Fitting a nanobody to an acidic surface on acyl carrier protein

A surface with carboxylates beside exposed hydrophobic side chains poses a double problem. A binder has to cover the greasy patch, yet any charge it strips of water needs a new partner. This site on acyl carrier protein from Rhodoblastus was such a surface, and the binder was a nanobody. The structures and binding effects described here, however plausible, were only predicted and never measured.

Target sequence: MTSAPNDQQSMVNDILDVIATEGMISREKLQDDATIESLGLKSIDIVMILTAIEEKFDVYIPMDGSFQEAKDLKGLVEAISAHILKEKTEK

Starting nanobody: QVQLQESGGGLVQAGGSLRLSCAASGFTVNSGLMGWYRQAPGKEREFVAWITRFGSTGYADSVKGRFTISRDNAKNTVYLQMNSLKPEDTAVYYCARIVRDSGPLLYYWGQGTQVTVSS

Predicted starting complex, target first:
Amino acid sequence: MTSAPNDQQSMVNDILDVIATEGMISREKLQDDATIESLGLKSIDIVMILTAIEEKFDVYIPMDGSFQEAKDLKGLVEAISAHILKEKTEK
Amino acid sequence: QVQLQESGGGLVQAGGSLRLSCAASGFTVNSGLMGWYRQAPGKEREFVAWITRFGSTGYADSVKGRFTISRDNAKNTVYLQMNSLKPEDTAVYYCARIVRDSGPLLYYWGQGTQVTVSS
Repeated sequence: MTSAPNDQQSMVNDILDVIATEGMISREKLQDDATIESLGLKSIDIVMILTAIEEKFDVYIPMDGSFQEAKDLKGLVEAISAHILKEKTEK
Repeated sequence: QVQLQESGGGLVQAGGSLRLSCAASGFTVNSGLMGWYRQAPGKEREFVAWITRFGSTGYADSVKGRFTISRDNAKNTVYLQMNSLKPEDTAVYYCARIVRDSGPLLYYWGQGTQVTVSS
């Protein structure tokens, strides 16, 4: 069975692609040190991103709370990834 | 043609409740992001609640725990249940459809319904 790191990296890449598309951000701007503010992402953009994540991964995501409180890209991606894994393992 | 028609506003005492309705035509309410916004006199229109095409919801901090957004796909209608109303909730409430058409977000608005909360 292939190790979990390869699966996690694929999921992270998919999440970053959604963020780029829905946030209208070039993929190259999605750096490790990017902040939600530096990327120009507003609350509505987070909602549109999360909605696209729901569709791509077939999961339910609350639109308020911790996702809206993320301060940086790394935190947002980690929160989304953790939520997807939780929803998939609890099915 | 996209149309949104709000109803259910009125005058209510502080602590009371109202349910707003937003009847939609020209699209289905579960085909995109729907929301409620409000505008008090002299202020900018502000976000109140969203419901996604998958049924996930989000709220402004000022209304969390008091307001509930919902929808009835068979009636093509979105609702805002407003409980524990306060005078600061006084505003015109607008239903919105929010879509991205390969560029900036597009907002489609209803005409609004007045909610007045007396002390």

Numbering runs sequentially along each chain, without an antibody scheme. In the starting model, binder L33 in CDR1, W50 in CDR2, and I98 and L105 in CDR3 covered the helical patch formed by target I44, V47 and M48. Binder R100 paired with target E22 and D45, while much of CDR2 lay along target T51, E54, E55 and the following loop. Each round altered the best design so far, called the incumbent, and was judged against it.

Round 1 made the mutation F54→R in CDR2, which was predicted to boost binding. The phenylalanine had rested against target T51, E54 and E55. Arginine lay along target E54, E55, D58 and Y60, formed a salt bridge with D58 and hydrogen-bonded to the V59 backbone. A long cation probably suited this acidic cluster better than a ring, and the variant became the incumbent.

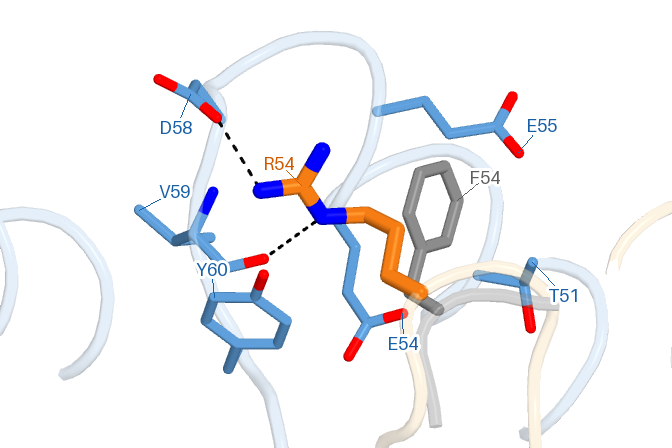
F54→R, with the old side chain gray, the new one orange and target T51, E54, E55, D58, V59 and Y60 blue. Only one of the repeated predictions is pictured each time, with dashes for its possible hydrogen bonds; only those that persist from model to model count as bonds in the text.

Round 2 tried S56→G in CDR2, and the predicted effect was negative. Serine had hydrogen-bonded to target E54 and the I61 backbone and leaned on M63, whereas glycine only grazed target Y60 and M63. Losing the hydroxyl's bonds was a likely cost, and serine stayed.

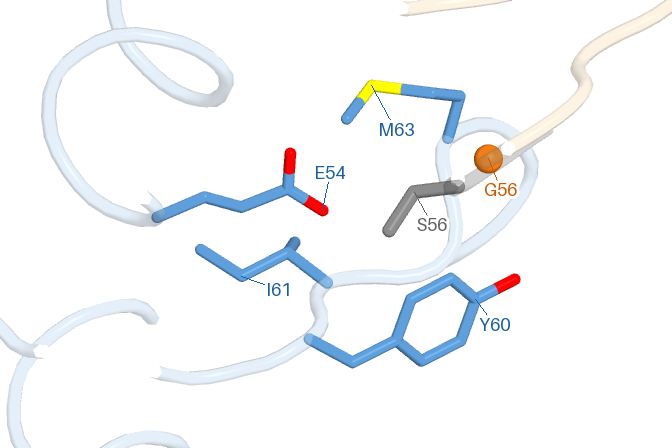
S56→G beside target E54, Y60, I61 and M63.

In round 3, G58→M in CDR2 was superior by the score. Glycine had scarcely reached target M63 and D64, but methionine extended to target Q68, plausibly filling unused space. Nearby, binder R54 gained a salt bridge with target E55, and binder S56 exchanged its hydrogen bond to target E54 for one to the M63 backbone. The mutation was carried forward.

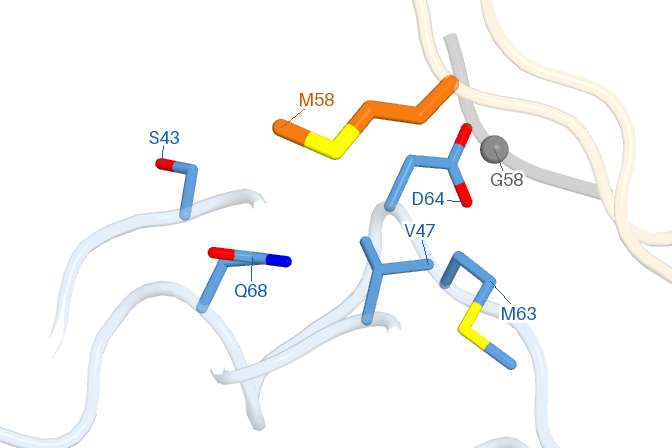
G58→M with target S43, V47, M63, D64 and Q68.

Round 4 combined R54→L, M58→L and V99→P, and was predicted to diminish binding greatly. Leucine could not supply the arginine's salt bridges, and proline might have distorted CDR3, where the valine had made no stable target contact. The complex could not be modelled reliably, so these remained guesses.

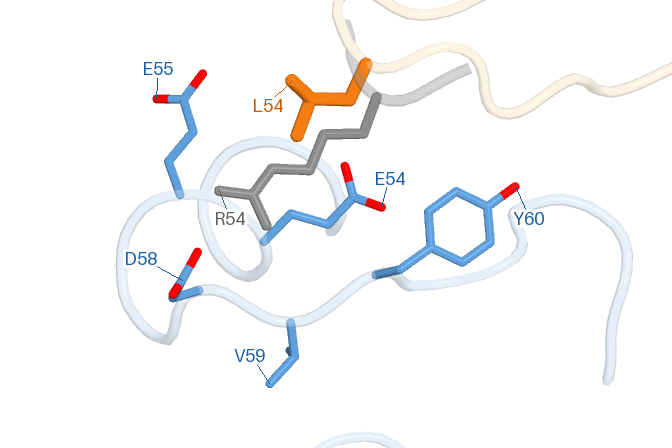
R54→L near target E54, E55, D58, V59 and Y60.

Round 5 tested the reversion R54→F, which was inferior by the score. The ring settled back against target T51, E54 and E55, giving up the salt bridges to E55 and D58 and the bond to the V59 backbone. This supported the reading of round 1, now with binder M58 present.

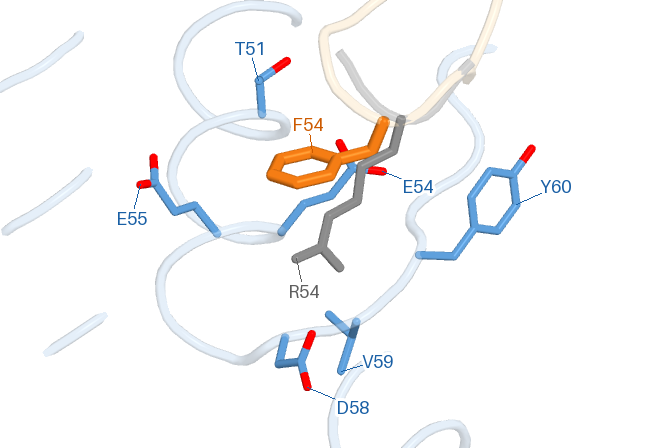
R54→F among target T51, E54, E55 and D58.

Round 6 introduced D101→E in CDR3, with a neutral predicted effect. Neither acid held a lasting contact with the target, and the charge was unchanged, so the incumbent stood.

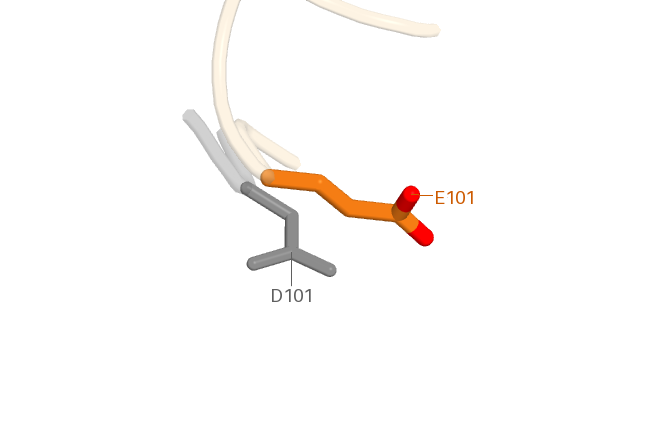
D101→E, with no target residue near enough to draw.

In round 7, L106→Y in CDR3 left predicted binding about the same. Tyrosine offered a ring and a hydroxyl but, like leucine, found no steady partner on the target. It was not kept.

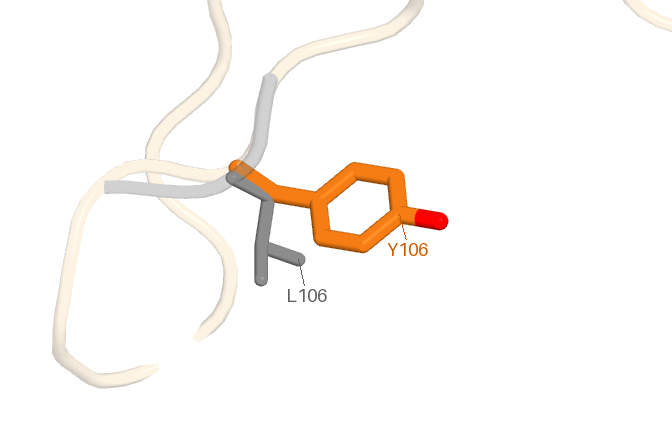
L106→Y, with no target residue in drawing range.

Round 8 brought S102→G, also in CDR3, and was level by the score. Neither residue engaged the target consistently, and any added loop flexibility made no evident difference. Serine remained.

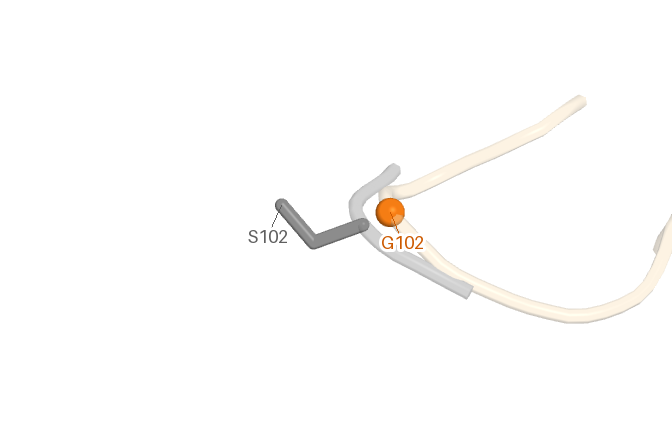
S102→G, with no target residue close enough to show.

Round 9 tried R54→I, and the predicted effect was strongly negative. Of the arginine's contacts, isoleucine kept only the packing against target E54, and binder R100 also lost its salt bridge with target E22. A short, branched hydrocarbon probably left the acidic cluster without compensation.

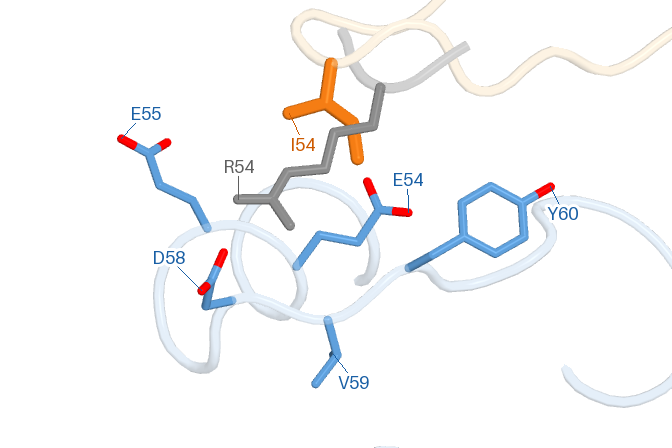
R54→I facing target E54, E55, D58, V59 and Y60.

In round 10, T57→R in CDR2 was predicted to leave binding essentially unchanged. Threonine had brushed target M63 and D64, and arginine merely brushed D64 without forming a salt bridge. Being near an acid was apparently not enough, and threonine stayed.

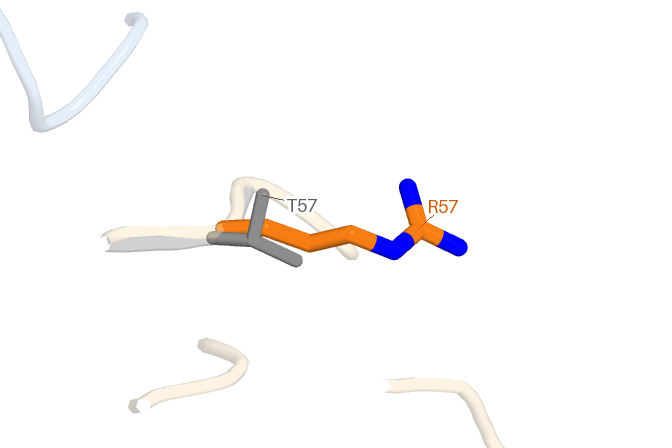
T57→R, with no target residue near enough to appear.

Round 11 joined R54→V, G55→K and T57→R, and was far inferior by the score. Valine touched only target E54, lysine found no stable contact, and the new arginine skimmed target M63. Since T57→R alone had been neutral, suspicion fell on the other two mutations. Neighbouring positive charges did not seem to replace a well-placed one.

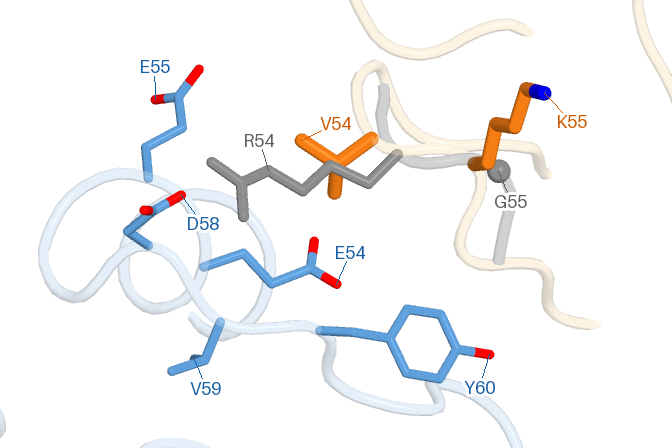
R54→V and G55→K with target E54, E55, D58 and Y60.

Round 12 made T52→S, R54→K and G55→I, together predicted to diminish binding. Serine added a hydrogen bond to target E54, and isoleucine hardly met target Y60. Lysine kept the salt bridge to target D58 but lacked the one to E55 and the V59 backbone bond. Arginine's broad guanidinium group may serve more partners at once, though this round did not isolate that difference.

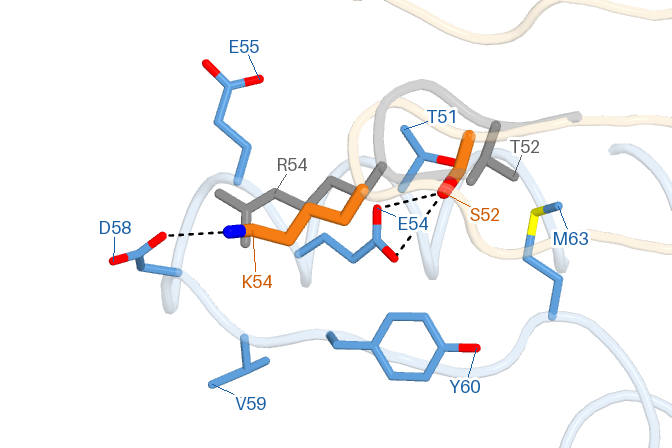
R54→K and T52→S beside target E54, E55, D58 and M63.

Round 13 combined R53→Q, S56→G and D101→E, and the predicted effect was positive. Binder position 53 traded a salt bridge with target E55 for packing against T51, while binder R54 still paired with that acid. Glycine gave up the serine's packing and its bond to the target M63 backbone, and binder E101 had no steady contact.

The contacts did not readily explain the gain. Glutamine may have eased repulsion between adjacent arginines, and serine may have become more dispensable since round 2, having lost its bond to target E54. No single mutation could be credited, and all three entered the incumbent.

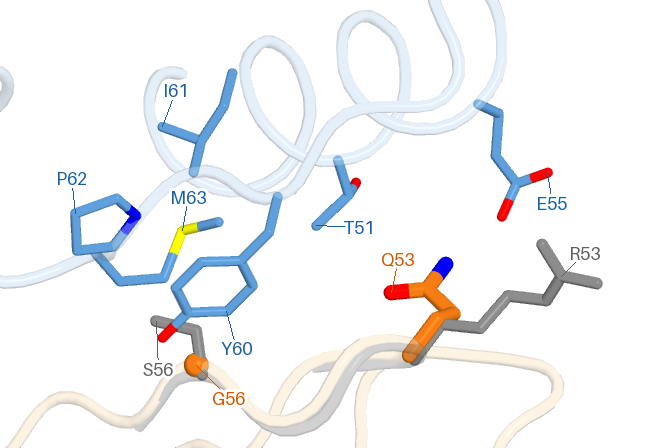
S56→G and R53→Q with target T51, E55, Y60 and M63.

In round 14, Q53→S, R54→F and M58→N were predicted to diminish binding sharply. Serine hydrogen-bonded to target E54 and E55, phenylalanine packed broadly from E54 to Y60, and asparagine bonded to the M63 backbone. These contacts apparently could not repay the loss of the arginine's salt bridges and the methionine's packing against target Q68.

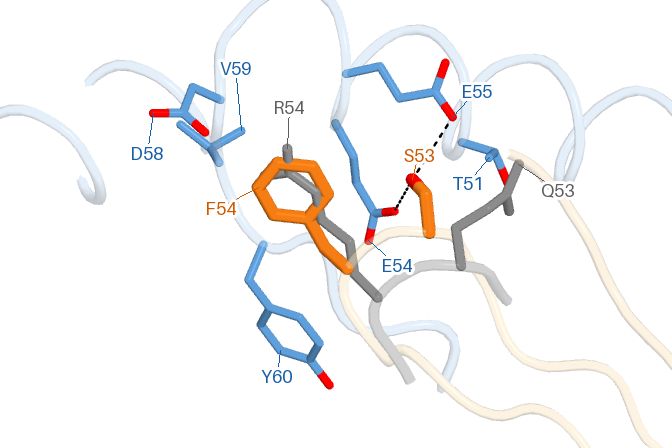
R54→F and Q53→S near target T51, E54, E55 and D58.

Round 15 tested L33→R in CDR1, with a strongly negative predicted effect. Leucine had sat against target V47 and M48, and the variant had no dependable placement on the target. Forcing a charge onto that hydrophobic patch was the likely cause.

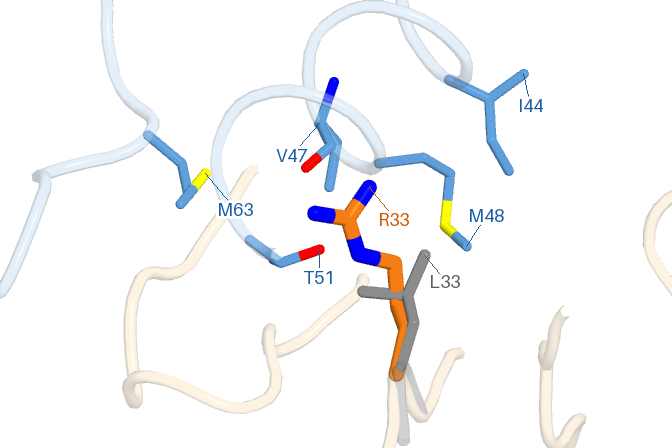
L33→R laid onto the earlier design's pose, with target I44, V47, M48, T51 and M63.

Round 16 grouped W50→Y, G103→L and L105→V, and was much inferior by the score. Tyrosine retained the tryptophan's partners, target S43, I44 and V47, and the new leucine reached target M24, which binder R100 no longer packed against. Valine lost target M48 and only grazed I44. Thinner cover of the hydrophobic patch was plausible, but the three effects could not be separated.

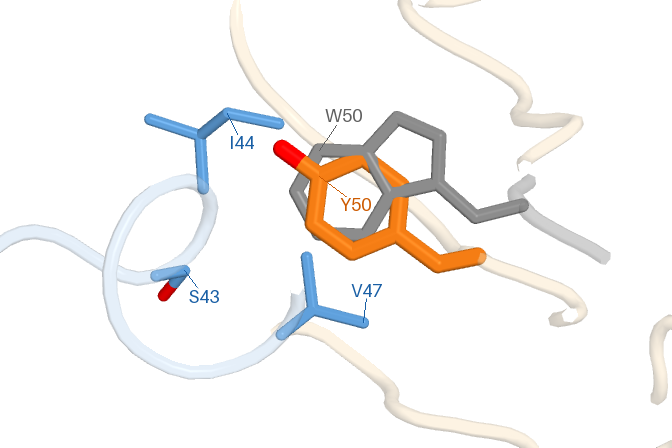
W50→Y against target S43, I44 and V47.

For round 17, which made W50→S, G56→K and M58→I, the predicted effect was severely negative. No trustworthy arrangement of the complex emerged. Serine would have been too small to cover target S43, I44 and V47 as tryptophan had, although either accompanying mutation could also have contributed.

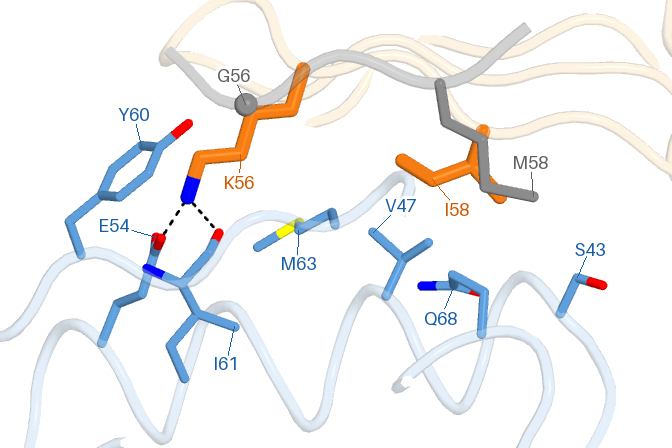
M58→I and G56→K with target V47, Y60, M63 and Q68.

Round 18 tried L33→V, which roughly tied with the incumbent by the score. Valine kept contact with target M48 but not V47. The position seemed to tolerate a smaller hydrophobic residue, though leucine was retained.

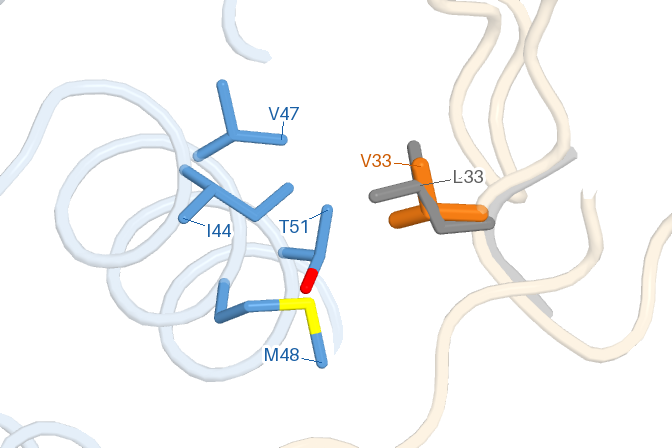
L33→V beside target I44, V47, M48 and T51.

In round 19, T52→K in CDR2 was predicted to diminish binding greatly. Threonine had nestled against target T51 and M63. Lysine kept those and added target V47 and L50, a salt bridge with E54 and a bond to the I61 backbone, so the contacts alone did not explain the loss. Burying a long, charged side chain may have cost more than they returned.

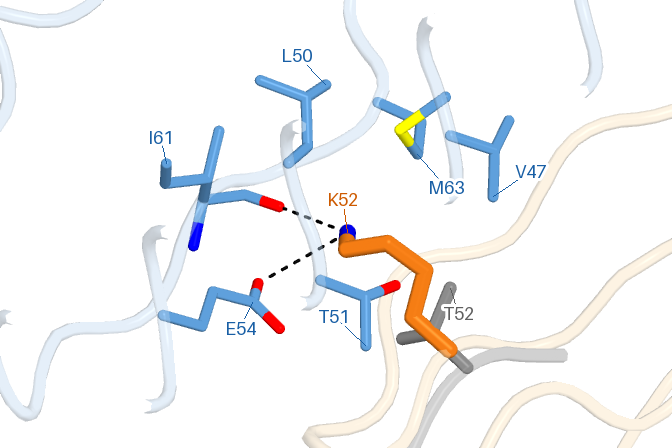
T52→K among target V47, L50, T51, E54, I61 and M63.

The best design was the incumbent from round 13, carrying R53→Q, F54→R, S56→G, G58→M and D101→E. It was far superior to the start by the score, and its interface was modelled with confidence.

Final nanobody: QVQLQESGGGLVQAGGSLRLSCAASGFTVNSGLMGWYRQAPGKEREFVAWITQRGGTMYADSVKGRFTISRDNAKNTVYLQMNSLKPEDTAVYYCARIVRESGPLLYYWGQGTQVTVSS

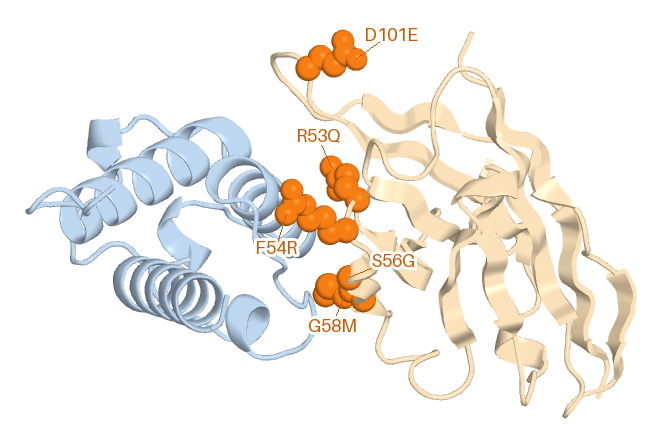
The final complex, with the target pale blue, the binder pale orange and side chains that differ from the start as orange spheres.

The predictions favored a hydrophobic centre with precisely placed charges at its edges. Binder L33, W50, I98 and L105 covered target I44, V47 and M48. At one edge, arginine was the best residue tried at binder position 54, reaching target E55, D58 and the V59 backbone together. At the other, binder R100, never itself mutated, paired with target E22. Methionine was preferred to glycine at binder position 58, beside target Q68, and the uncharged binder T52 and Q53 rested on target T51.

The predictions argued against hydrophobic replacements for binder R54, against long cations at positions 33 and 52, and, less certainly, against shrinking W50 or L105. Single mutations at positions with little or no target contact brought no predicted gain. On this acidic target, added positive charge was favored only where it appeared to have both room and a partner.